The starting design is a nanobody modelled against citrate lyase subunit gamma, an acyl carrier protein from Bacillota. Its CDR1 and CDR2 loops rest on a highly charged helical face, while CDR3 pairs backbone to backbone with a neighbouring strand.

Target: MEIKKKATAGTLESSDIFVQVEPNDNGIEINLTSIVYNQFGEDIERTVREVLSEFDVKRVKIQLKDRGAVECAIRARIETALRRAEGME

Starting binder: EVQLVESGGGLVQPGGSLRLSCAASGSIYRISYMAWYRQAPGKGRELVAGITSRGRTEYADSVKGRFTISRDNAKNTLYLQMNSLRPEDTAVYYCAFLIRLTGGNTLREYWGQGTLVTVSS

Predicted complex (target, then binder):
């Protein structure tokens, strides 16, 4: 999957995660902020990498602002942002 | 600058064992997630195993019970103990790390050059 444009998914509401993706010439770059970073930050970072691998994304800049989303919501928001950035929206 | 160097690949008979290593060097502030991937001839690259700095591990179903991932955070080194090797484990094995550089604000993904594992009688 090639990231063609900037796209977003999710919200900054409680128990949600806001995801923004954009093209990146330098491979994969991840910026995560989370209200539960100390407990779950690396698990969220792993989840981000897993979803990127599932969609065969090799170049992306992804920013995530997590307000305590559950893993399935995190995966869903990342997937939606990626599909929108591919031009499916 | 960061470099990932894999070692430990080679030729082994079915049922044998190998231990892979991957060491990172450079201006590293933090390594988050470390993983082993493999790519067999004519196939896509697939996740084999991953580990967080707190020791949470995951494995592909095809290697569970045979492979053990571990990391040495003090040496920035990742390991893969591969036991009970099968011909279908033949692949180039790559390490991949999510690294925050000293002075950087983001995690970036870095890859090793790959090490060949051949399982053949």
């Amino acid at each position: 999957m090639e990231i063609k444009k900037k796209a977003t998914a999710g919200t900054l509401e409680s128990s949600d995660i806001f995801v923004q993706v954009e093209p990146n010439d330098n491979g994969i770059e991840i910026n995560l902020t989370s209200i539960v970073y100390n407990q779950f930050g690396e698990d969220i970072e792993r989840t981000v990498r897993e979803v990127l691998s599932e969609f065969d994304v090799k170049r992306v800049k992804i920013q995530l602002k997590d307000r305590g989303a559950v893993e399935c919501a995190i995966r869903a928001r990342i997937e939606t942002a990626l599909r929108r950035a591919e031009g499916m929206e | 600058e960061v470099q990932l160097v894999e070692s430990g690949g080679g030729l082994v008979q079915p049922g044998g064992s190998l231990r892979l290593s991957c060491a990172a060097s450079g201006s590293i502030y933090r390594i988050s997630y470390m993983a082993w991937y493999r790519q067999a001839p004519g196939k896509g690259r697939e996740l084999v195993a991953g580990i967080t700095s707190r020791g949470r591990t995951e494995y592909a179903d095809s290697v569970k019970g045979r492979f053990t991932i571990s990391r040495d955070n003090a040496k920035n080194t990742l390991y893969l103990q591969m036991n009970s090797l099968r011909p279908e484990d033949t692949a180039v094995y790559y390490c991949a790390f999510l690294i925050r550089l000293t002075g950087g604000n983001t995690l970036r993904e870095y890859w090793g050059q790959g090490t060949l594992v051949t399982v053949s009688s």

All structures and binding effects here, however plausible, are computed and not measured. Numbering runs sequentially along each chain, with no antibody scheme. Residues belong to the binder unless marked as the target's. Each candidate is made from, and compared with, the parent, meaning the best design so far.

## Candidate 1

Would L98I and T106N strengthen the binder's grip? In CDR3, Leu98 rests against target Ile30, Glu45 and Arg49, while Thr106 hydrogen-bonds to target Glu29 and touches target Asn31.

No, the predicted grip is far weaker. No reliable pose emerges, so reshaped packing is only a possible cause, and neither mutation can be singled out.

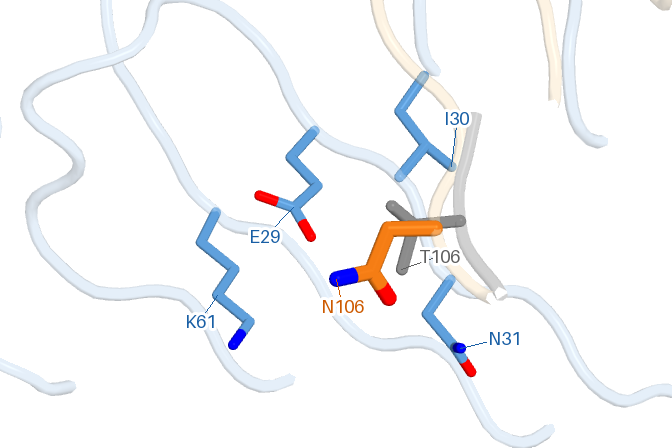
T106N overlaid on the parent's pose, with the old side chain gray, the new one orange, and target Glu29, Ile30 and Asn31 blue. Here and below, any dashes link polar atoms that lie close in one sampled model; only those that persist from model to model count as bonds in the text.

## Candidate 2

Do L107Y and R108N make a better or a worse binder? In CDR3, Leu107 pairs its backbone with target Ile30 and touches target Glu45. Arg108 forms a salt bridge with target Glu29.

A much worse one is predicted, with no dependable placement. Asparagine cannot keep the salt bridge, and the bulkier tyrosine may disturb strand pairing.

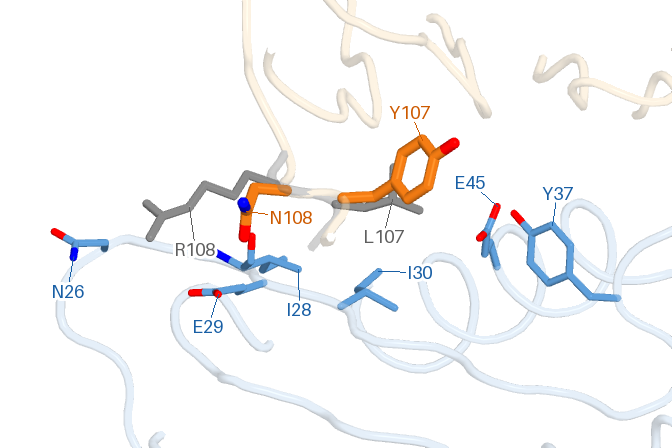
L107Y and R108N overlaid on the parent's pose near target Glu29, Ile30 and Glu45.

## Candidate 3

Should we expect R56Y and L107Q to boost binding? Arg56 in CDR2 bridges to target Asp43, close to the like-charged target Arg46. Leu107 meets target Ile30 and Glu45.

No, expect a steep decline. The new contacts are uncertain, but losing a charge pair or making a packing residue polar could each be costly.

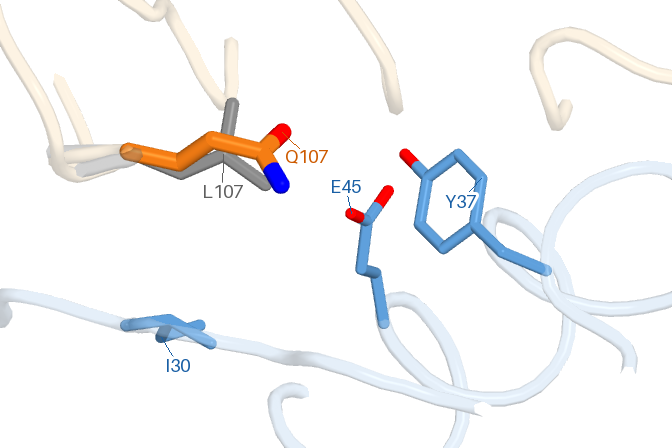
L107Q overlaid on the parent's pose beside target Ile30, Tyr37 and Glu45.

## Candidate 4

Do I31A and R54N leave binding better or worse than the parent's? Ile31 in CDR1 grazes target Glu42, and Arg54 in CDR2 hydrogen-bonds to the backbone of target Asn38.

Neither; predicted binding looks about equal, and the parent stays. Ala31 has no lasting contact, and Asn54 only brushes target Glu42. Arg100 takes over Arg30's bonds to target Tyr37 and Glu45, Thr106 gains a hydrogen bond to target Asn31, and Leu98 leaves target Arg49. Gains and losses plausibly cancel.

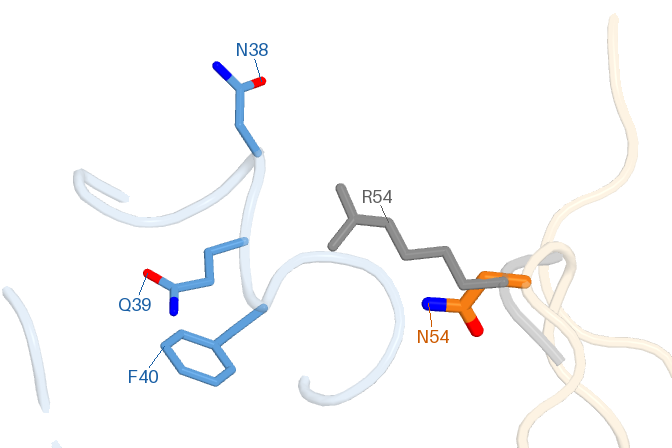
R54N with target Asn38, Gln39 and Phe40.

## Candidate 5

Would T106G and R108K tighten the hold? Both old residues lie against target Glu29, Thr106 with a hydrogen bond and Arg108 with a salt bridge.

No, the modelled hold weakens. Gly106 bonds through its backbone to target Asn31, and Lys108 touches target Glu29 without a salt bridge. Elsewhere, Arg30 loses its bridge to target Glu42, Tyr33 its packing against target Arg49, and Asn105 its bond to target Asn31. Keeping a positive charge apparently does not suffice to secure this patch.

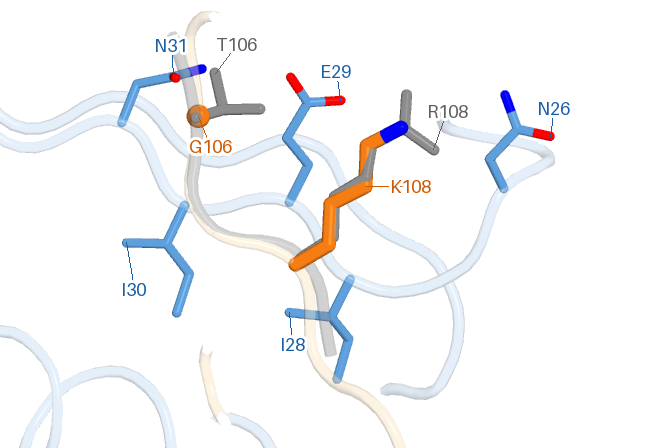
T106G and R108K with target Glu29, Ile30 and Asn31.

## Candidate 6

Is the binder better or worse with Y33H and L98V? Tyr33 in CDR1 lies against target Arg46 and Arg49, and Leu98 against target Ile30, Glu45 and Arg49.

Far worse, by prediction, and its position is unresolved. Both replacements are smaller and may leave gaps against the helix.

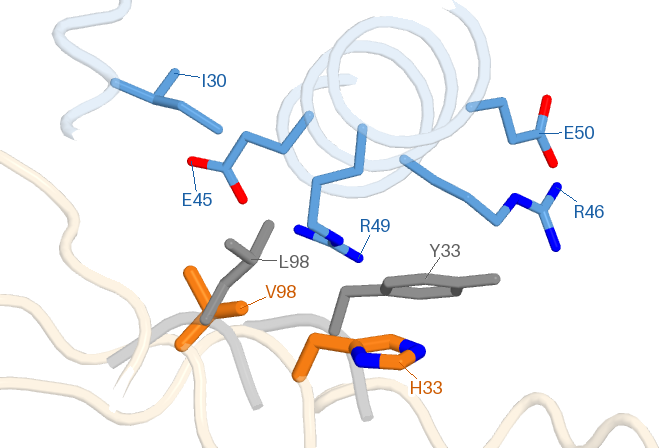
Y33H and L98V with target Ile30, Glu45, Arg46 and Arg49.

## Candidate 7

Is a boost likely from R54Y and E109Y? Arg54 bonds to target Asn38's backbone. Glu109 in CDR3 pairs its backbone with target Ile28 and forms a salt bridge with target Arg49.

No, a large drop is expected. No trustworthy pose shows why, though removing the acid facing target Arg49 is a reasonable suspect.

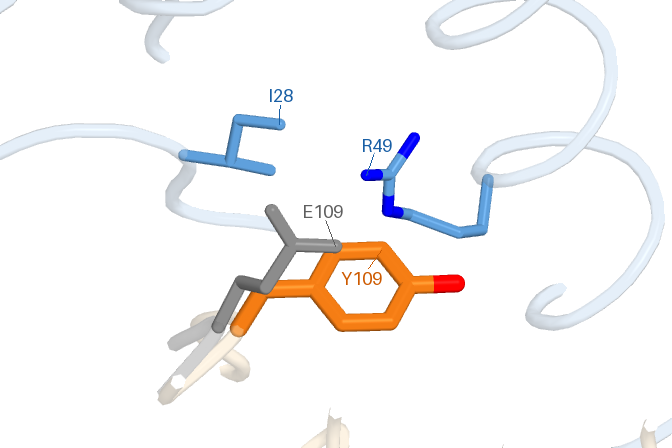
E109Y overlaid on the parent's pose near target Ile28 and Arg49.

## Candidate 8

Does binding fare better or worse with R56L and E109K? Arg56 pairs with target Asp43, and Glu109 with target Arg49.

Much worse in the model, which finds no convincing arrangement. Neither salt bridge can survive, and lysine might repel target Arg49.

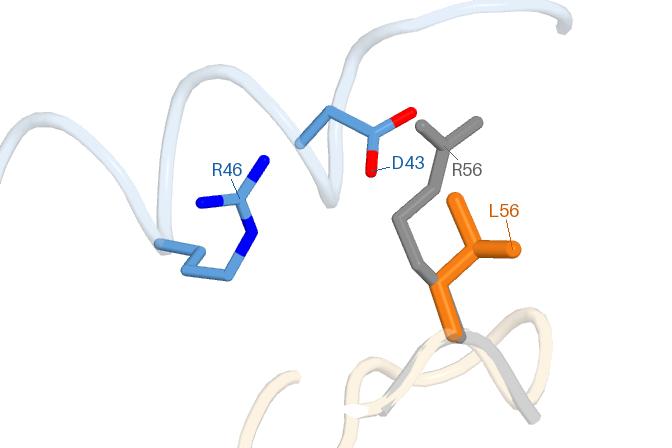
R56L overlaid on the parent's pose near target Asp43 and Arg46.

## Candidate 9

Would I31Y and T106S firm up the grip? Ile31 skims target Glu42, while Thr106 contacts target Glu29 and Asn31.

No, the computed grip loosens greatly, leaving no clear contacts to explain it. Tyrosine may crowd CDR1, or serine, which keeps the hydroxyl, may miss threonine's methyl group.

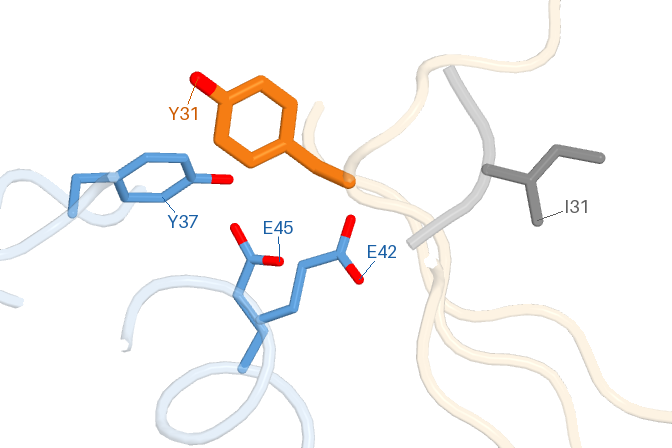
I31Y overlaid on the parent's pose beside target Tyr37, Glu42 and Glu45.

## Candidate 10

Do T106I and L107R yield a better or a worse binder? Thr106 hydrogen-bonds to target Glu29, and Leu107 sits at target Ile30 and Glu45.

A far worse binder is predicted, with no settled pose. Isoleucine lacks the hydroxyl, and arginine may fit leucine's space poorly despite the nearby acid.

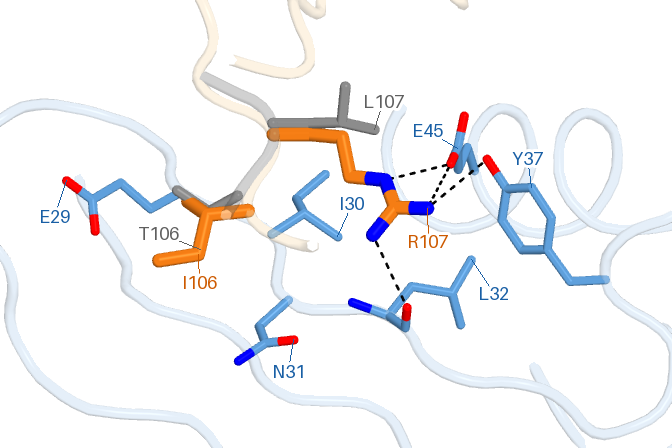
T106I and L107R with target Glu29, Ile30, Asn31 and Glu45.

## Candidate 11

Should R54T and R108T improve binding? Arg54 reaches target Asn38's backbone, and Arg108 pairs with target Glu29.

No, expect a sharp fall. The placement is unreliable, but short, neutral threonines probably cannot replace either long-reaching interaction.

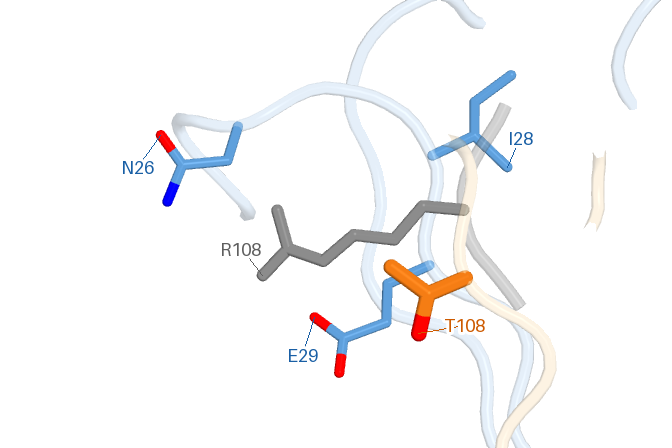
R108T with target Asn26, Ile28 and Glu29.

## Candidate 12

Do R54H and E58Y leave binding better or worse? Arg54 bonds to target Asn38. Glu58, also in CDR2, bridges to target Arg46 but sits near another acid, target Glu50.

Better, by prediction, and both mutations pass into the new parent. His54 merely grazes target Glu42, while Tyr58 lies against target Arg46 and hydrogen-bonds to target Asp43. Target Glu50 gains hydrogen bonds from binder Tyr33 and Tyr37, plus contact with binder Leu47. Relieving repulsion may let this side close up, although neither mutation is tested alone.

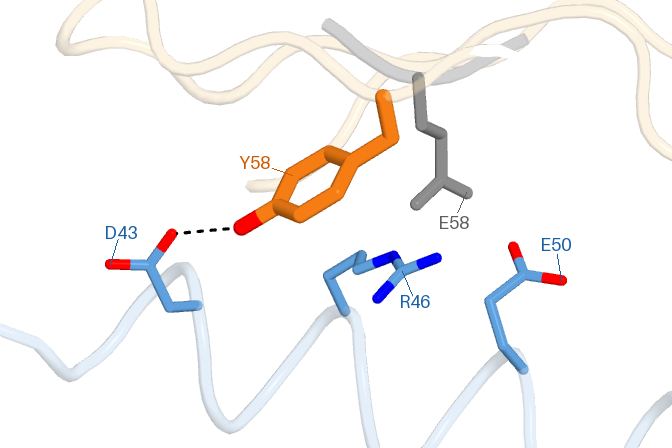
E58Y with target Asp43, Arg46 and Glu50.

## Candidate 13

Would I31L and S32D strengthen this parent's grip? Ile31 brushes target Glu42. Ser32 in CDR1 rests against that residue and hydrogen-bonds to target Glu45.

No, predicted binding weakens drastically, with no credible pose. Aspartate would sit beside two target acids, making repulsion a likely cause.

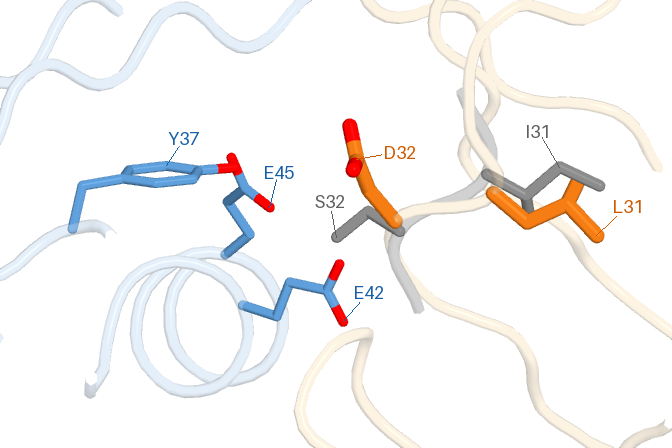
I31L and S32D overlaid on the parent's pose near target Tyr37, Glu42 and Glu45.

## Candidate 14

Do R30K and Y58P turn this into a better or a worse binder? Arg30 in CDR1 bonds to target Tyr37 and bridges to target Glu42 and Glu45. Tyr58 contacts target Asp43 and Arg46.

A much worse one in the model, with its docking uncertain. Lysine offers fewer hydrogen-bonding options than arginine, and proline removes the aromatic ring and may distort the backbone.

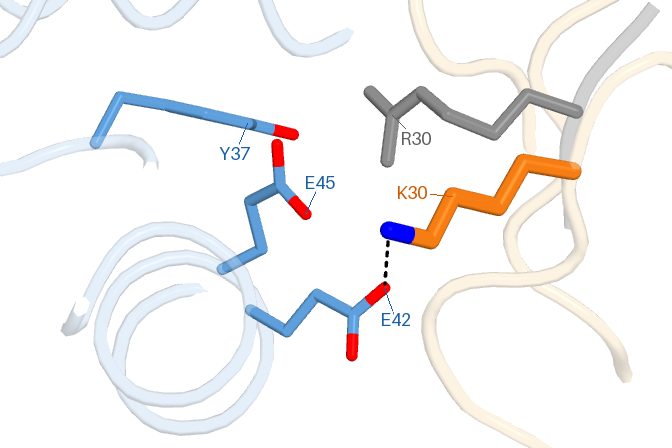
R30K with target Tyr37, Glu42 and Glu45.

## Candidate 15

Should we expect a boost from Y33W and Y58R? Both tyrosines touch target Arg46, with Tyr33 hydrogen-bonding to target Glu50 and Tyr58 to target Asp43.

Yes, a boost is predicted, and this becomes the parent. Trp33 lies across target Arg46 and Arg49. Arg58 touches target Arg46 and forms salt bridges with target Glu50 and Glu71. The broader ring and new charge pairs seem to outweigh the costs: Arg58 is near positive target Arg46 and Arg75, binder Tyr37 and Leu47 release target Glu50, and Leu98 leaves target Glu45.

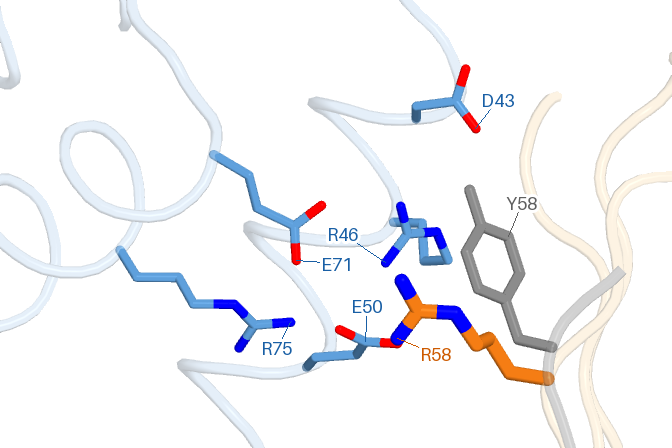
Y58R with target Arg46, Glu50, Glu71 and Arg75.

## Candidate 16

Is binding better or worse after S32A and R58F? Ser32 touches target Glu42 and bonds to target Glu45, while Arg58 bridges to target Glu50 and Glu71.

Far worse, as computed. Ala32 scarcely reaches target Glu45, and Phe58 keeps only the packing against target Arg46. Thr52's contact and Ser53's backbone bond with target Glu42 also disappear. Removing polar anchors from both loops probably loosens their hold on the helix.

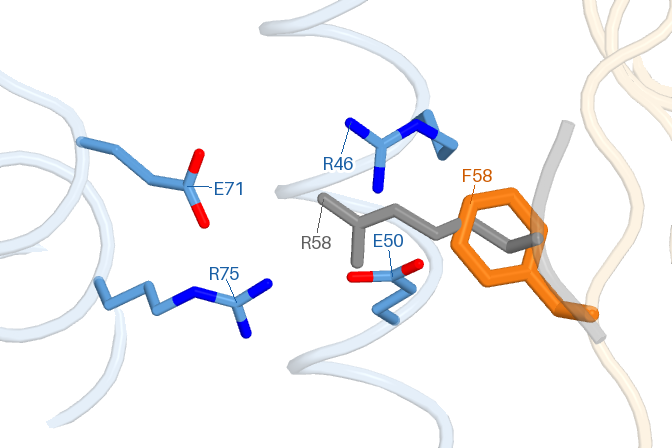
R58F with target Arg46, Glu50, Glu71 and Arg75.

## What the predictions favor

The best design is candidate 15, carrying Y33W, R54H and E58R relative to the start. It is predicted to bind far better than the starting design, with a confidently modelled interface.

Final binder: EVQLVESGGGLVQPGGSLRLSCAASGSIYRISWMAWYRQAPGKGRELVAGITSHGRTRYADSVKGRFTISRDNAKNTLYLQMNSLRPEDTAVYYCAFLIRLTGGNTLREYWGQGTLVTVSS

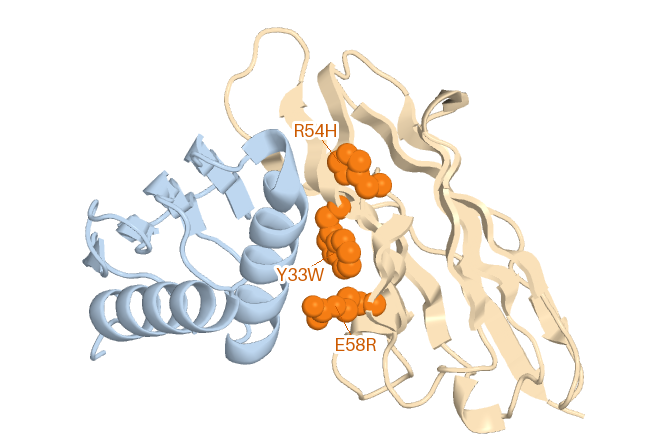
The final complex, with the target pale blue, the binder pale orange, and side chains changed from the start as orange spheres.

Along the target's strand, the predictions favor leaving CDR3 intact: leucines at 98 and 107 for packing, Thr106 and Arg108 for target Glu29, and an acid at 109 for target Arg49.

On the helical face, they favor Arg30 and the small hydroxyl-bearing Ser32, Thr52 and Ser53 around target Glu42 and Glu45, with Arg56 facing target Asp43. A large aromatic at 33, covering target Arg46 and Arg49, works alongside an arginine at 58 reaching target Glu50 and Glu71. Position 54 appears able to do without arginine.

Because the mutations come in pairs, individual preferences remain inferences. With that caution, the predictions advise against an acid at 32, smaller packing residues at 33 and 98, and giving up the salt bridges at 56, 108 and 109.